# Helix by Helix: A Minibinder on an HPt Domain

We begin with the surface the binder covers. On the target it is mostly helical. At one end is a greasy patch built from Leu27, Val30, Tyr31, Leu33 and Leu41. Beside it runs an acidic edge, Glu37 and Glu40. Further along come Ile44 and Thr48, and then a stretch from His73 through Met74, Lys76 and Gly77 to Phe80 and Asn81. The target is an HPt domain-containing protein from Desulfomicrobium, a member of a family that relays phosphoryl groups in bacterial signaling.

Target sequence: MILRDGISPKKEYDVENSLERRVLDHLCRVYGLGLEEVRELYAIGRDTVGGTLGSLEEAQAREDWAGMADAAHMLKGTLFNMGLQELGEAARNLEMAAKEARTAEARRLHAELGLQLKEFRVPAAGA

The binder is an 85-residue minibinder. Two of its helices do the touching: helix 1 lies across the whole surface, and helix 2 reaches the His73 to Asn81 stretch and Tyr31.

Starting binder: PPKSPEERLLERFAEKIAKKIVKRADETGLSDEEALEIYKKKVRVILNNFDNDDDDDYSPRRRRIYRRLMRIFRRVLRRRRRRRR

Here is the predicted structure of the unmutated complex.
Amino acid sequence: MILRDGISPKKEYDVENSLERRVLDHLCRVYGLGLEEVRELYAIGRDTVGGTLGSLEEAQAREDWAGMADAAHMLKGTLFNMGLQELGEAARNLEMAAKEARTAEARRLHAELGLQLKEFRVPAAGA
Amino acid sequence: PPKSPEERLLERFAEKIAKKIVKRADETGLSDEEALEIYKKKVRVILNNFDNDDDDDYSPRRRRIYRRLMRIFRRVLRRRRRRRR
Repeated sequence: MILRDGISPKKEYDVENSLERRVLDHLCRVYGLGLEEVRELYAIGRDTVGGTLGSLEEAQAREDWAGMADAAHMLKGTLFNMGLQELGEAARNLEMAAKEARTAEARRLHAELGLQLKEFRVPAAGA
Repeated sequence: PPKSPEERLLERFAEKIAKKIVKRADETGLSDEEALEIYKKKVRVILNNFDNDDDDDYSPRRRRIYRRLMRIFRRVLRRRRRRRR
């Protein structure tokens, strides 16, 4: 399967070794999918990560540690299925910290994950 | 009951994978049973990515999701068979 012909190298790809390329390569390699399926699965994963980051923020703001664990669980599984192993492991650690009421650690891990996953954040509305 | 975000993600991944496996099976002469076994292996990996090591016990939620993913494969297979006839 050759992806070069299916990916336009136009200016829209101002890529700086982004997570997107890692995920696309993983999905093609692991599942034997064509370009259209890989793009669609990536979009699903991207949107899921973005929504889940929002859920983590809401849960933390409410000090809803069970909700944080649920959101981290979702993030963990999504990141693993996208092939982002190290980030999935960080989400697993966040899930466990939240479940075990290690709240300072959970806040720290959430902040670190937010920085590492900034490409997936849903853009905030302008001022 | 409404599907969780996890269930929706898993179903969307599984449907794309099911379509590919069934198409590949047609192209390579695999039986429906062989295609199903390949699909089951992929689904197990996908589900295991959500499990914790200490929580890998059999659960009703995991069973429910697995059954939904099996229904997806059967639907994709039926649609493919109709087009071949």

Every structure and every binding outcome in this talk comes out of a structure prediction model, and none was measured at the bench. I call the best design so far the template. Each new design changes the template, and replaces it only if it is predicted to do better.

1. The first design is K16M+R24Q, both in helix 1 of the binder. In the template, Lys16 forms a salt bridge with the target's Glu40 and rests on Leu41, while Arg24 only grazes Gly32. Under the K16M+R24Q variant, interaction with the target is predicted to be disfavored, so the template stays. Met16 still lies against Glu37, Glu40 and Leu41, but it has no charge to offer, and Gln24 finds no steady partner. The lost charge pairing with Glu40 is a likely part of the cost, though the two mutations were not separated.

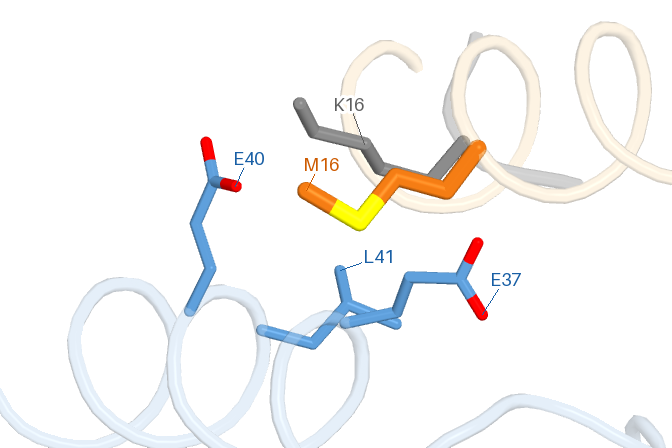
Close-up of K16M near target residues Glu37, Glu40 and Leu41, with the old side chain in gray, the new one in orange and the target's residues in blue. In every panel, a dashed line is a polar contact in that particular model; only those that persist from model to model count as bonds in the text.

2. Next comes R12Q+K16L. Arg12 sits one helical turn before Lys16 and lies against the target's Ile44; Lys16 has its salt bridge to Glu40 and its contact with Leu41. The R12Q+K16L variant's predicted grip on the target is no tighter or looser than before, and the template stays. Gln12 keeps the contact with Ile44, and Leu16 still covers Glu40 and Leu41. A salt bridge is gone, yet the pair breaks even. Perhaps the greasy contact with Leu41 makes up for some of the lost charge.

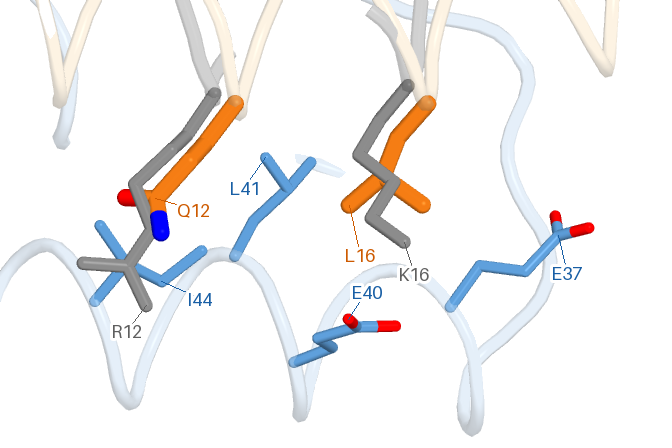
Close-up of K16L and R12Q near target residues Glu37, Glu40, Leu41 and Ile44.

3. Now the start of helix 1, with E6K. Glu6 of the binder rests against the target's Met74, and Lys76 is not far away. E6K / the target: strongly unfavorable, as modeled. The template stays. The model gives no reliable placement for this variant, so there are no new contacts to read. The plain chemical change is a reversal of charge, and a second positive group may be unwelcome on the side of the surface that holds Lys76.

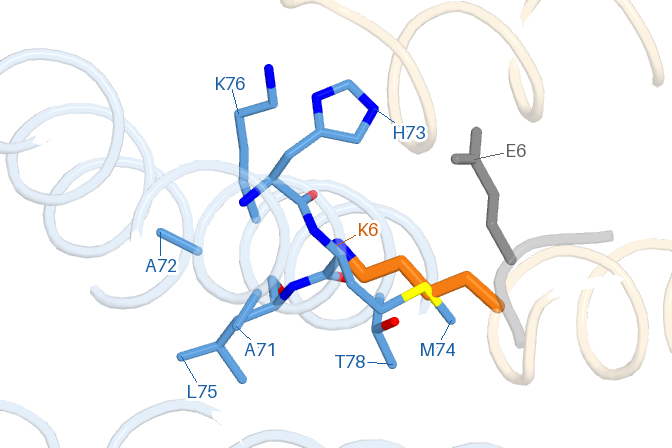
Close-up of E6K, with the variant laid onto the earlier design's pose, near target residues Ala71, Ala72, His73, Met74, Leu75, Lys76 and Thr78.

4. Here is K16L on its own, without a partner mutation. Again the residue being replaced is the lysine that pairs with Glu40 and covers Leu41. The K16L variant was built from the template. Toward the target, it is predicted to be the weaker binder, and it is not carried forward. Leu16 touches Glu37 and Leu41. Arg12 picks up a salt bridge with Glu40, but Leu9 lets go of Met74 and Phe50 lets go of His73. Leucine suits Leu41 but cannot answer an acidic neighbor, which may be why it brings no gain here or in the earlier pair.

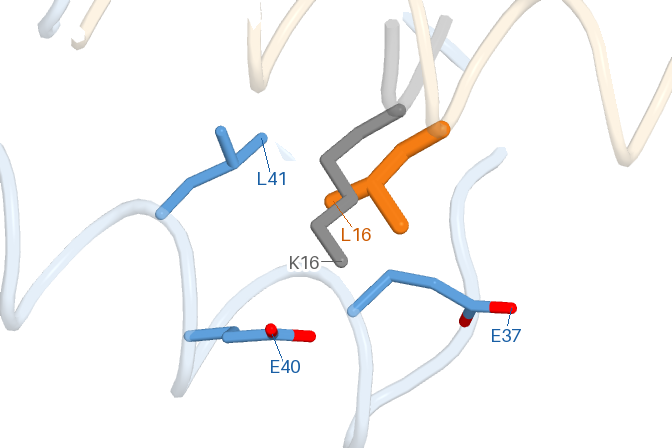
Close-up of K16L near target residues Glu37, Glu40 and Leu41.

5. We move to helix 2 and the loop after it with K42R+N52L. The side chain of Lys42 hydrogen-bonds to the backbone of the target's Val30 and lies on Tyr31. Asn52, in the loop, has only fleeting contact with Lys76 and Arg92. Under the K42R+N52L variant, interaction with the target is expected to be disfavored, and the template stands. Arg42 does its local job well, reaching the backbone of both Val30 and Tyr31. Leu52 touches nothing steadily, and hydrogen bonds from the backbones of Ile46 and Phe50 disappear. The damage seems to lie away from position 42, but the pair does not tell us which mutation causes it.

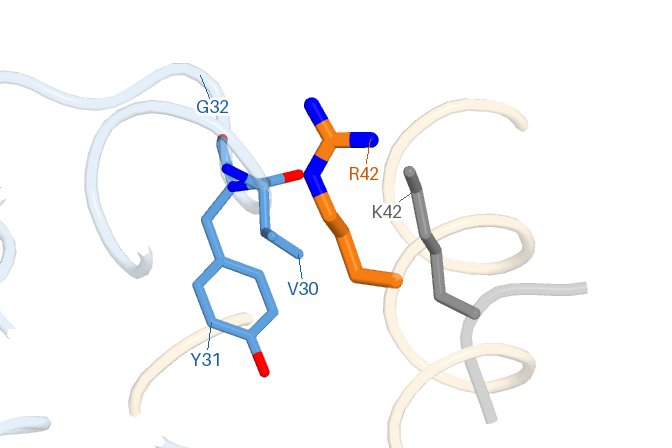
Close-up of K42R near target residues Val30, Tyr31 and Gly32.

6. The next design, R12W+I46N, touches both helices. Arg12 lies on Ile44. Ile46, in helix 2, sits against the target's Asn81 and hydrogen-bonds to it through its backbone. The R12W+I46N variant's predicted grip on the target is far looser than before, so we keep the template. No trustworthy placement comes back for either new residue. Tryptophan is much bulkier than arginine's slim chain, and asparagine is more polar than isoleucine; either change could be the trouble, and this design cannot say which.

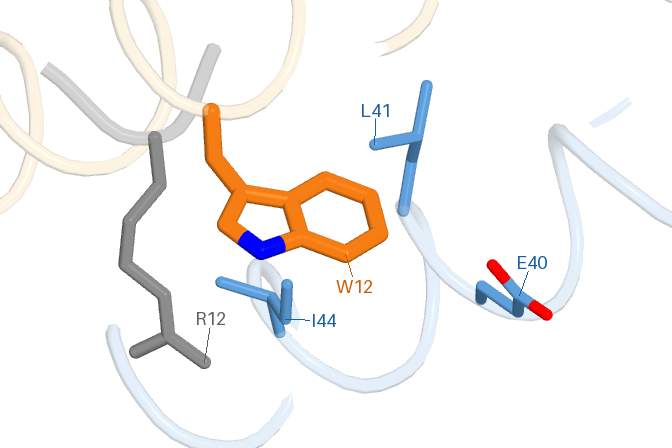
Close-up of R12W near target residues Glu40, Leu41 and Ile44.

7. A single mutation follows, N49L. Asn49 of helix 2 packs against Phe80 and Asn81 of the target and hydrogen-bonds to Asn81. N49L / the target: strongly unfavorable, by prediction. The template remains. Once more the model does not settle on a dependable placement. Leucine is greasy and branched where asparagine is polar, and it may simply fit badly beside Asn81.

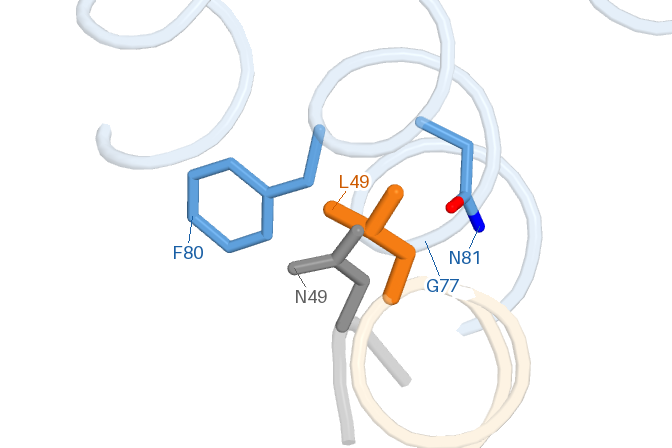
Close-up of N49L, with the variant laid onto the earlier design's pose, near target residues Gly77, Phe80 and Asn81.

8. Back to position 46, now alone, with I46T. Ile46 packs on Asn81 and holds it with a backbone hydrogen bond. The I46T variant was built from the template. Toward the target, it is the weaker binder in the model's view, and the template is kept. Thr46 gains a hydrogen bond to Tyr31 and keeps the backbone bond to Asn81, while Phe50's backbone loses its bond to Lys76. On paper that is nearly an even trade, so the contacts do not really explain the loss.

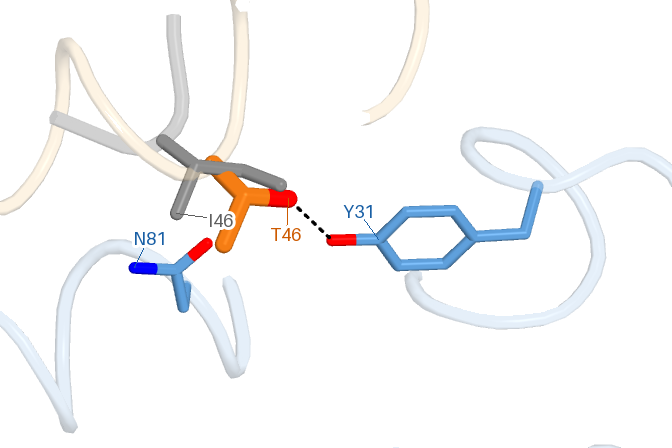
Close-up of I46T near target residues Tyr31 and Asn81.

9. At the end of helix 2 we try F50V. Phe50 lies across His73, Met74 and Gly77, and its backbone hydrogen-bonds to His73 and Lys76. Under the F50V variant, interaction with the target is predicted to be essentially unaffected, and the template stays. Val50 is much smaller and only brushes His73, Gly77 and Asn81. Meanwhile Phe13, over on helix 1, takes up contacts with Leu27 and Asn81 and gives up Ile44. Those new contacts may offset what position 50 loses.

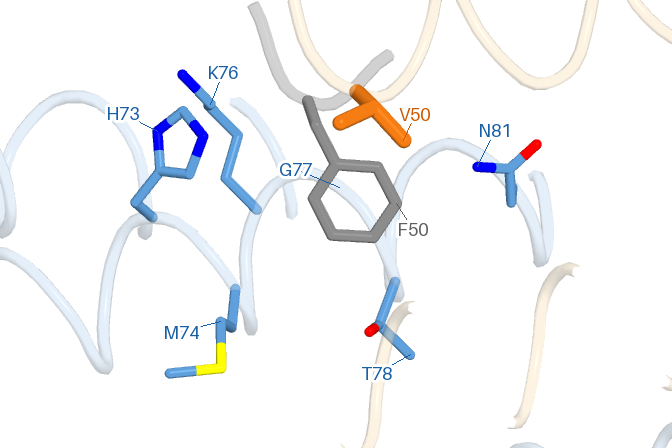
Close-up of F50V near target residues His73, Met74, Lys76, Gly77, Thr78 and Asn81.

10. In helix 1 the mutation is L9Y. Leu9 packs on Thr48, Met74 and Thr78, in the middle of the covered surface. The L9Y variant's predicted grip on the target is far tighter than before, and L9Y becomes the new template. Tyr9 keeps all three contacts, adds Ile44, and makes a hydrogen bond to Asn81. Nearby, Glu6 now hydrogen-bonds to His73. Tyrosine brings a broad aromatic ring and a polar hydroxyl together, which plausibly suits a spot where greasy and polar target residues sit side by side.

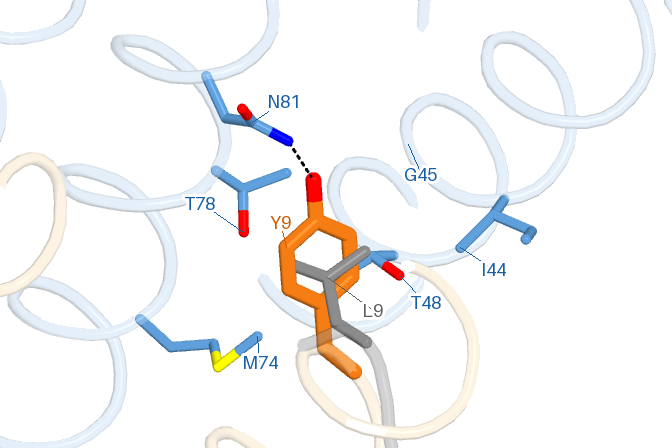
Close-up of L9Y near target residues Ile44, Gly45, Thr48, Met74, Thr78 and Asn81.

11. On this new template we return to position 49 with N49A. Asn49 still packs on Phe80 and Asn81 and hydrogen-bonds to Asn81. N49A / the target: no real effect expected. The template does not change. Ala49 keeps the packing but not the hydrogen bond, and two loop hydrogen bonds go as well, from Asp51 to Lys76 and from Asn52 to His73. A small side chain seems to be tolerated here where leucine was not, which points toward bulk or shape as the earlier problem.

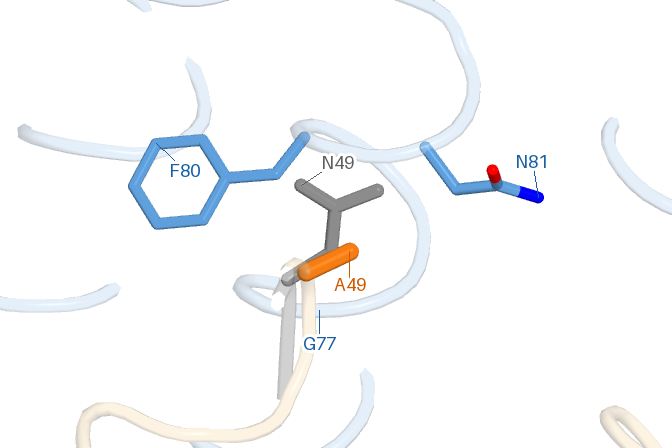
Close-up of N49A near target residues Gly77, Phe80 and Asn81.

12. The next design is K16E+F50D. Lys16 holds its salt bridge to Glu40 and lies on Leu41; Phe50 packs on Met74 and Gly77, with a backbone hydrogen bond to His73. The K16E+F50D variant was built from the template. Toward the target, it is predicted to be the weaker binder, and it is dropped. Glu16 now faces Glu40, acid against acid, and Asp50 merely skims Gly77. Repulsion at Glu40 is a reasonable suspect, and so is the lost aromatic packing; the pair leaves both open.

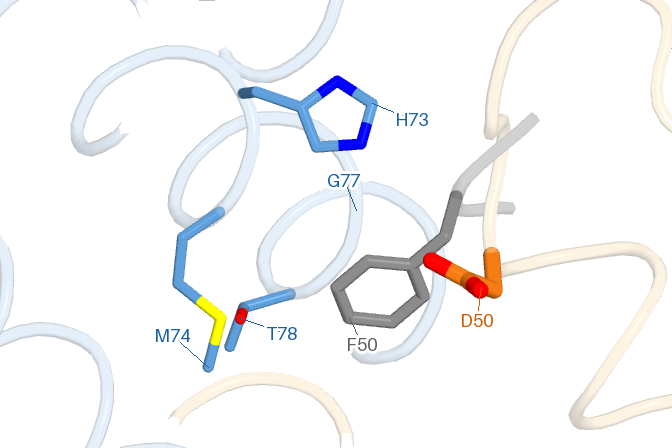
Close-up of F50D near target residues His73, Met74, Gly77 and Thr78.

13. Now K20F+I46A. Lys20 packs on Leu33 and Glu37 and forms a salt bridge with Glu40. Ile46 by this stage rests on Tyr31. Under the K20F+I46A variant, interaction with the target is predicted to be favored, a plain improvement, and the pair becomes the new template. Phe20 spreads over Leu33, Glu37 and Glu40, while Ala46 has only light contact with Tyr31 and Asn81. Asp53 also gains a salt bridge with Arg92. An aromatic ring against Leu33 is a sensible source of gain, and Lys16 still answers Glu40, but the two mutations were never tested apart.

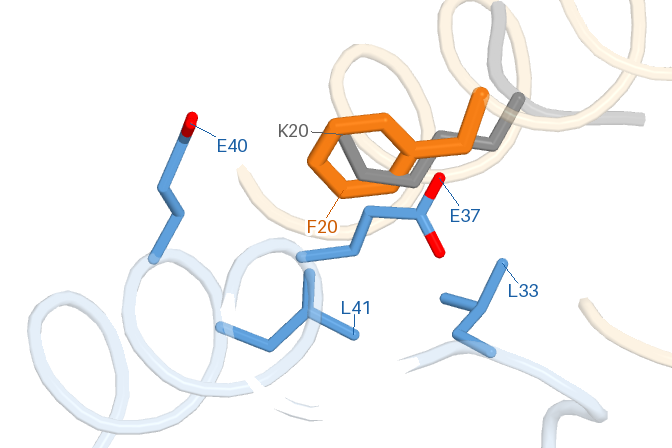
Close-up of K20F near target residues Leu33, Glu37, Glu40 and Leu41.

14. From this template we take R12K+F13Q. Arg12 lies on Ile44, and Phe13 packs into the greasy patch of Leu27, Tyr31 and Leu41. The R12K+F13Q variant's predicted grip on the target is far looser than before, so the template holds. Lys12 still touches Ile44. Gln13 hydrogen-bonds to Tyr31 and stays on Leu41 but leaves Leu27. The whole binder shifts, and Tyr9 comes away from Met74 and Thr78. Putting a polar side chain in a greasy patch is the likelier fault, since position 12 keeps its contact.

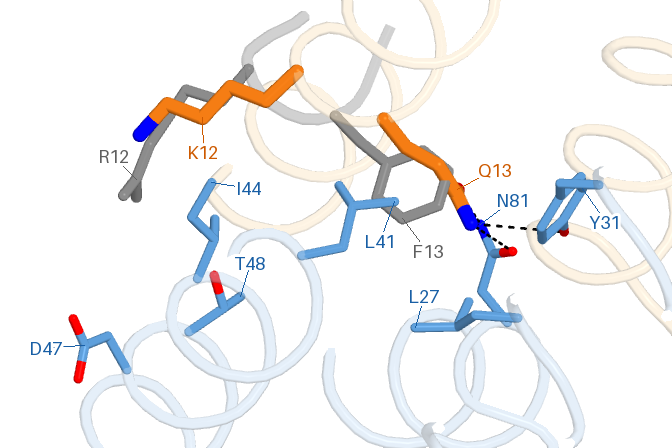
Close-up of F13Q and R12K near target residues Leu27, Tyr31, Leu41, Ile44, Asp47, Thr48 and Asn81.

15. A related pair is F13Q+K42R. Phe13 fills the same greasy patch, and Lys42 packs on Tyr31. F13Q+K42R / the target: strongly unfavorable, according to the model. The template is unchanged. Gln13 now makes only passing contact with Leu41 and Asn81. Arg42 keeps Tyr31 and adds a hydrogen bond to its backbone. Contact is gained at 42 and lost at 13, so the missing aromatic packing again looks the likelier cause, though the pair cannot prove it.

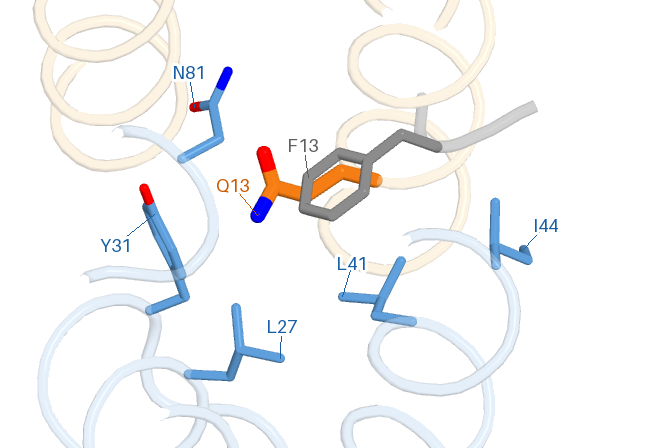
Close-up of F13Q near target residues Leu27, Tyr31, Leu41, Ile44 and Asn81.

16. In the loop after helix 2 we make N52Q. Asn52 hydrogen-bonds to His73. The N52Q variant was built from the template. Toward the target, it is predicted to be neither stronger nor weaker, and the template stays. Gln52, one carbon longer, drops His73 and packs on Phe80 instead, and the backbone bond from Asp51 to Lys76 is lost. One contact seems to stand in for another at this edge of the interface.

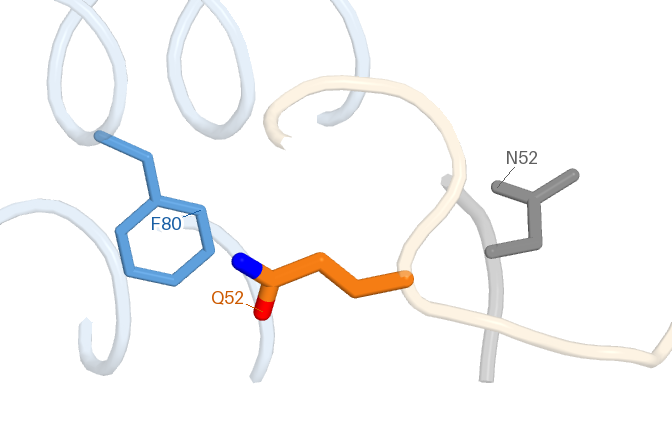
Close-up of N52Q, with the old binder laid onto the new pose, near target residue Phe80.

17. Then F13Q+K23E. Phe13 has its contacts with Leu27, Tyr31 and Leu41, while Lys23 touches nothing on the target steadily. Under the F13Q+K23E variant, interaction with the target is expected to be strongly disfavored, and the template stays. Gln13 keeps only Leu41, Tyr9 loses Met74, and Glu23 is as idle as the lysine was. With no contact at 23 before or after, suspicion falls on the lost packing at 13, although a charge flip can act at a distance.

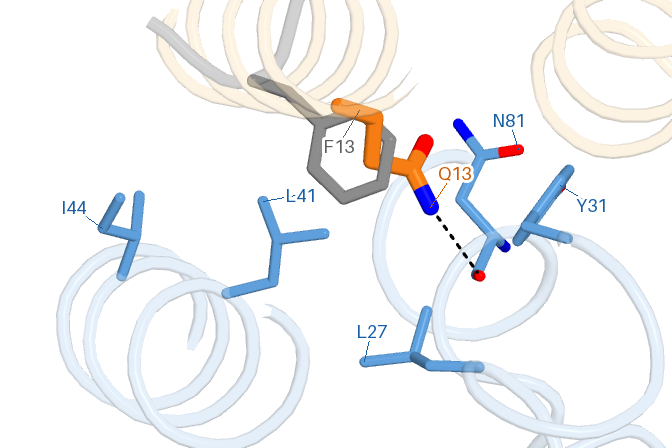
Close-up of F13Q near target residues Leu27, Tyr31, Leu41, Ile44 and Asn81.

That was the last design. The overall best is the template from K20F+I46A, which carries L9Y, K20F and I46A together and is predicted to bind far better than the starting binder.

Final binder: PPKSPEERYLERFAEKIAKFIVKRADETGLSDEEALEIYKKKVRVALNNFDNDDDDDYSPRRRRIYRRLMRIFRRVLRRRRRRRR

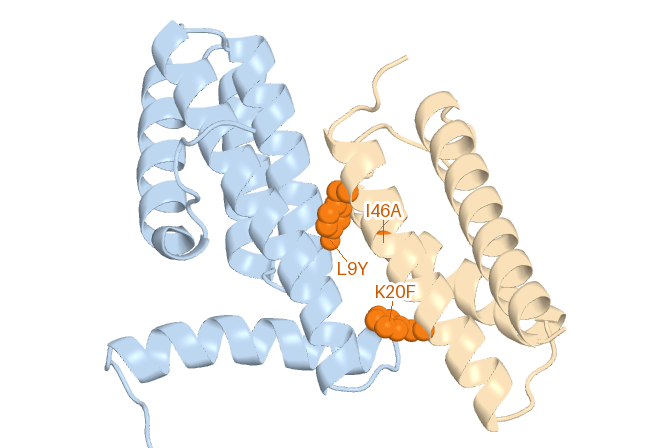
The whole final complex, with the target in pale blue, the binder in pale orange, and the side chains that differ from the start as orange spheres.

So what does this target want from a binder? The predictions favor a helix 1 that alternates aromatic and charged groups. Position 9 wants tyrosine, which covers Ile44, Thr48, Met74 and Thr78 and hydrogen-bonds to Asn81; this is the clearest lesson, because the mutation was tested alone. Position 13 appears to want a large aromatic for Leu27, Tyr31 and Leu41: all three designs with glutamine there fall far behind, though each carried a second mutation. Position 16 is best left as lysine facing Glu40, since methionine, leucine and glutamate bring no gain in any combination tried. Phenylalanine at 20 looks good against Leu33, with the credit shared with alanine at 46.

Near His73 and Lys76, keep the acid at position 6 and avoid lysine there. At position 49, asparagine or alanine is acceptable and leucine is not. Position 50 tolerates valine, at least in the starting binder, while aspartate there is suspect. Position 52 accepts asparagine or glutamine. Above all, the predictions advise against polar groups in the greasy patch and against acid facing Glu40. Whether any of these designs truly binds remains a question for experiment.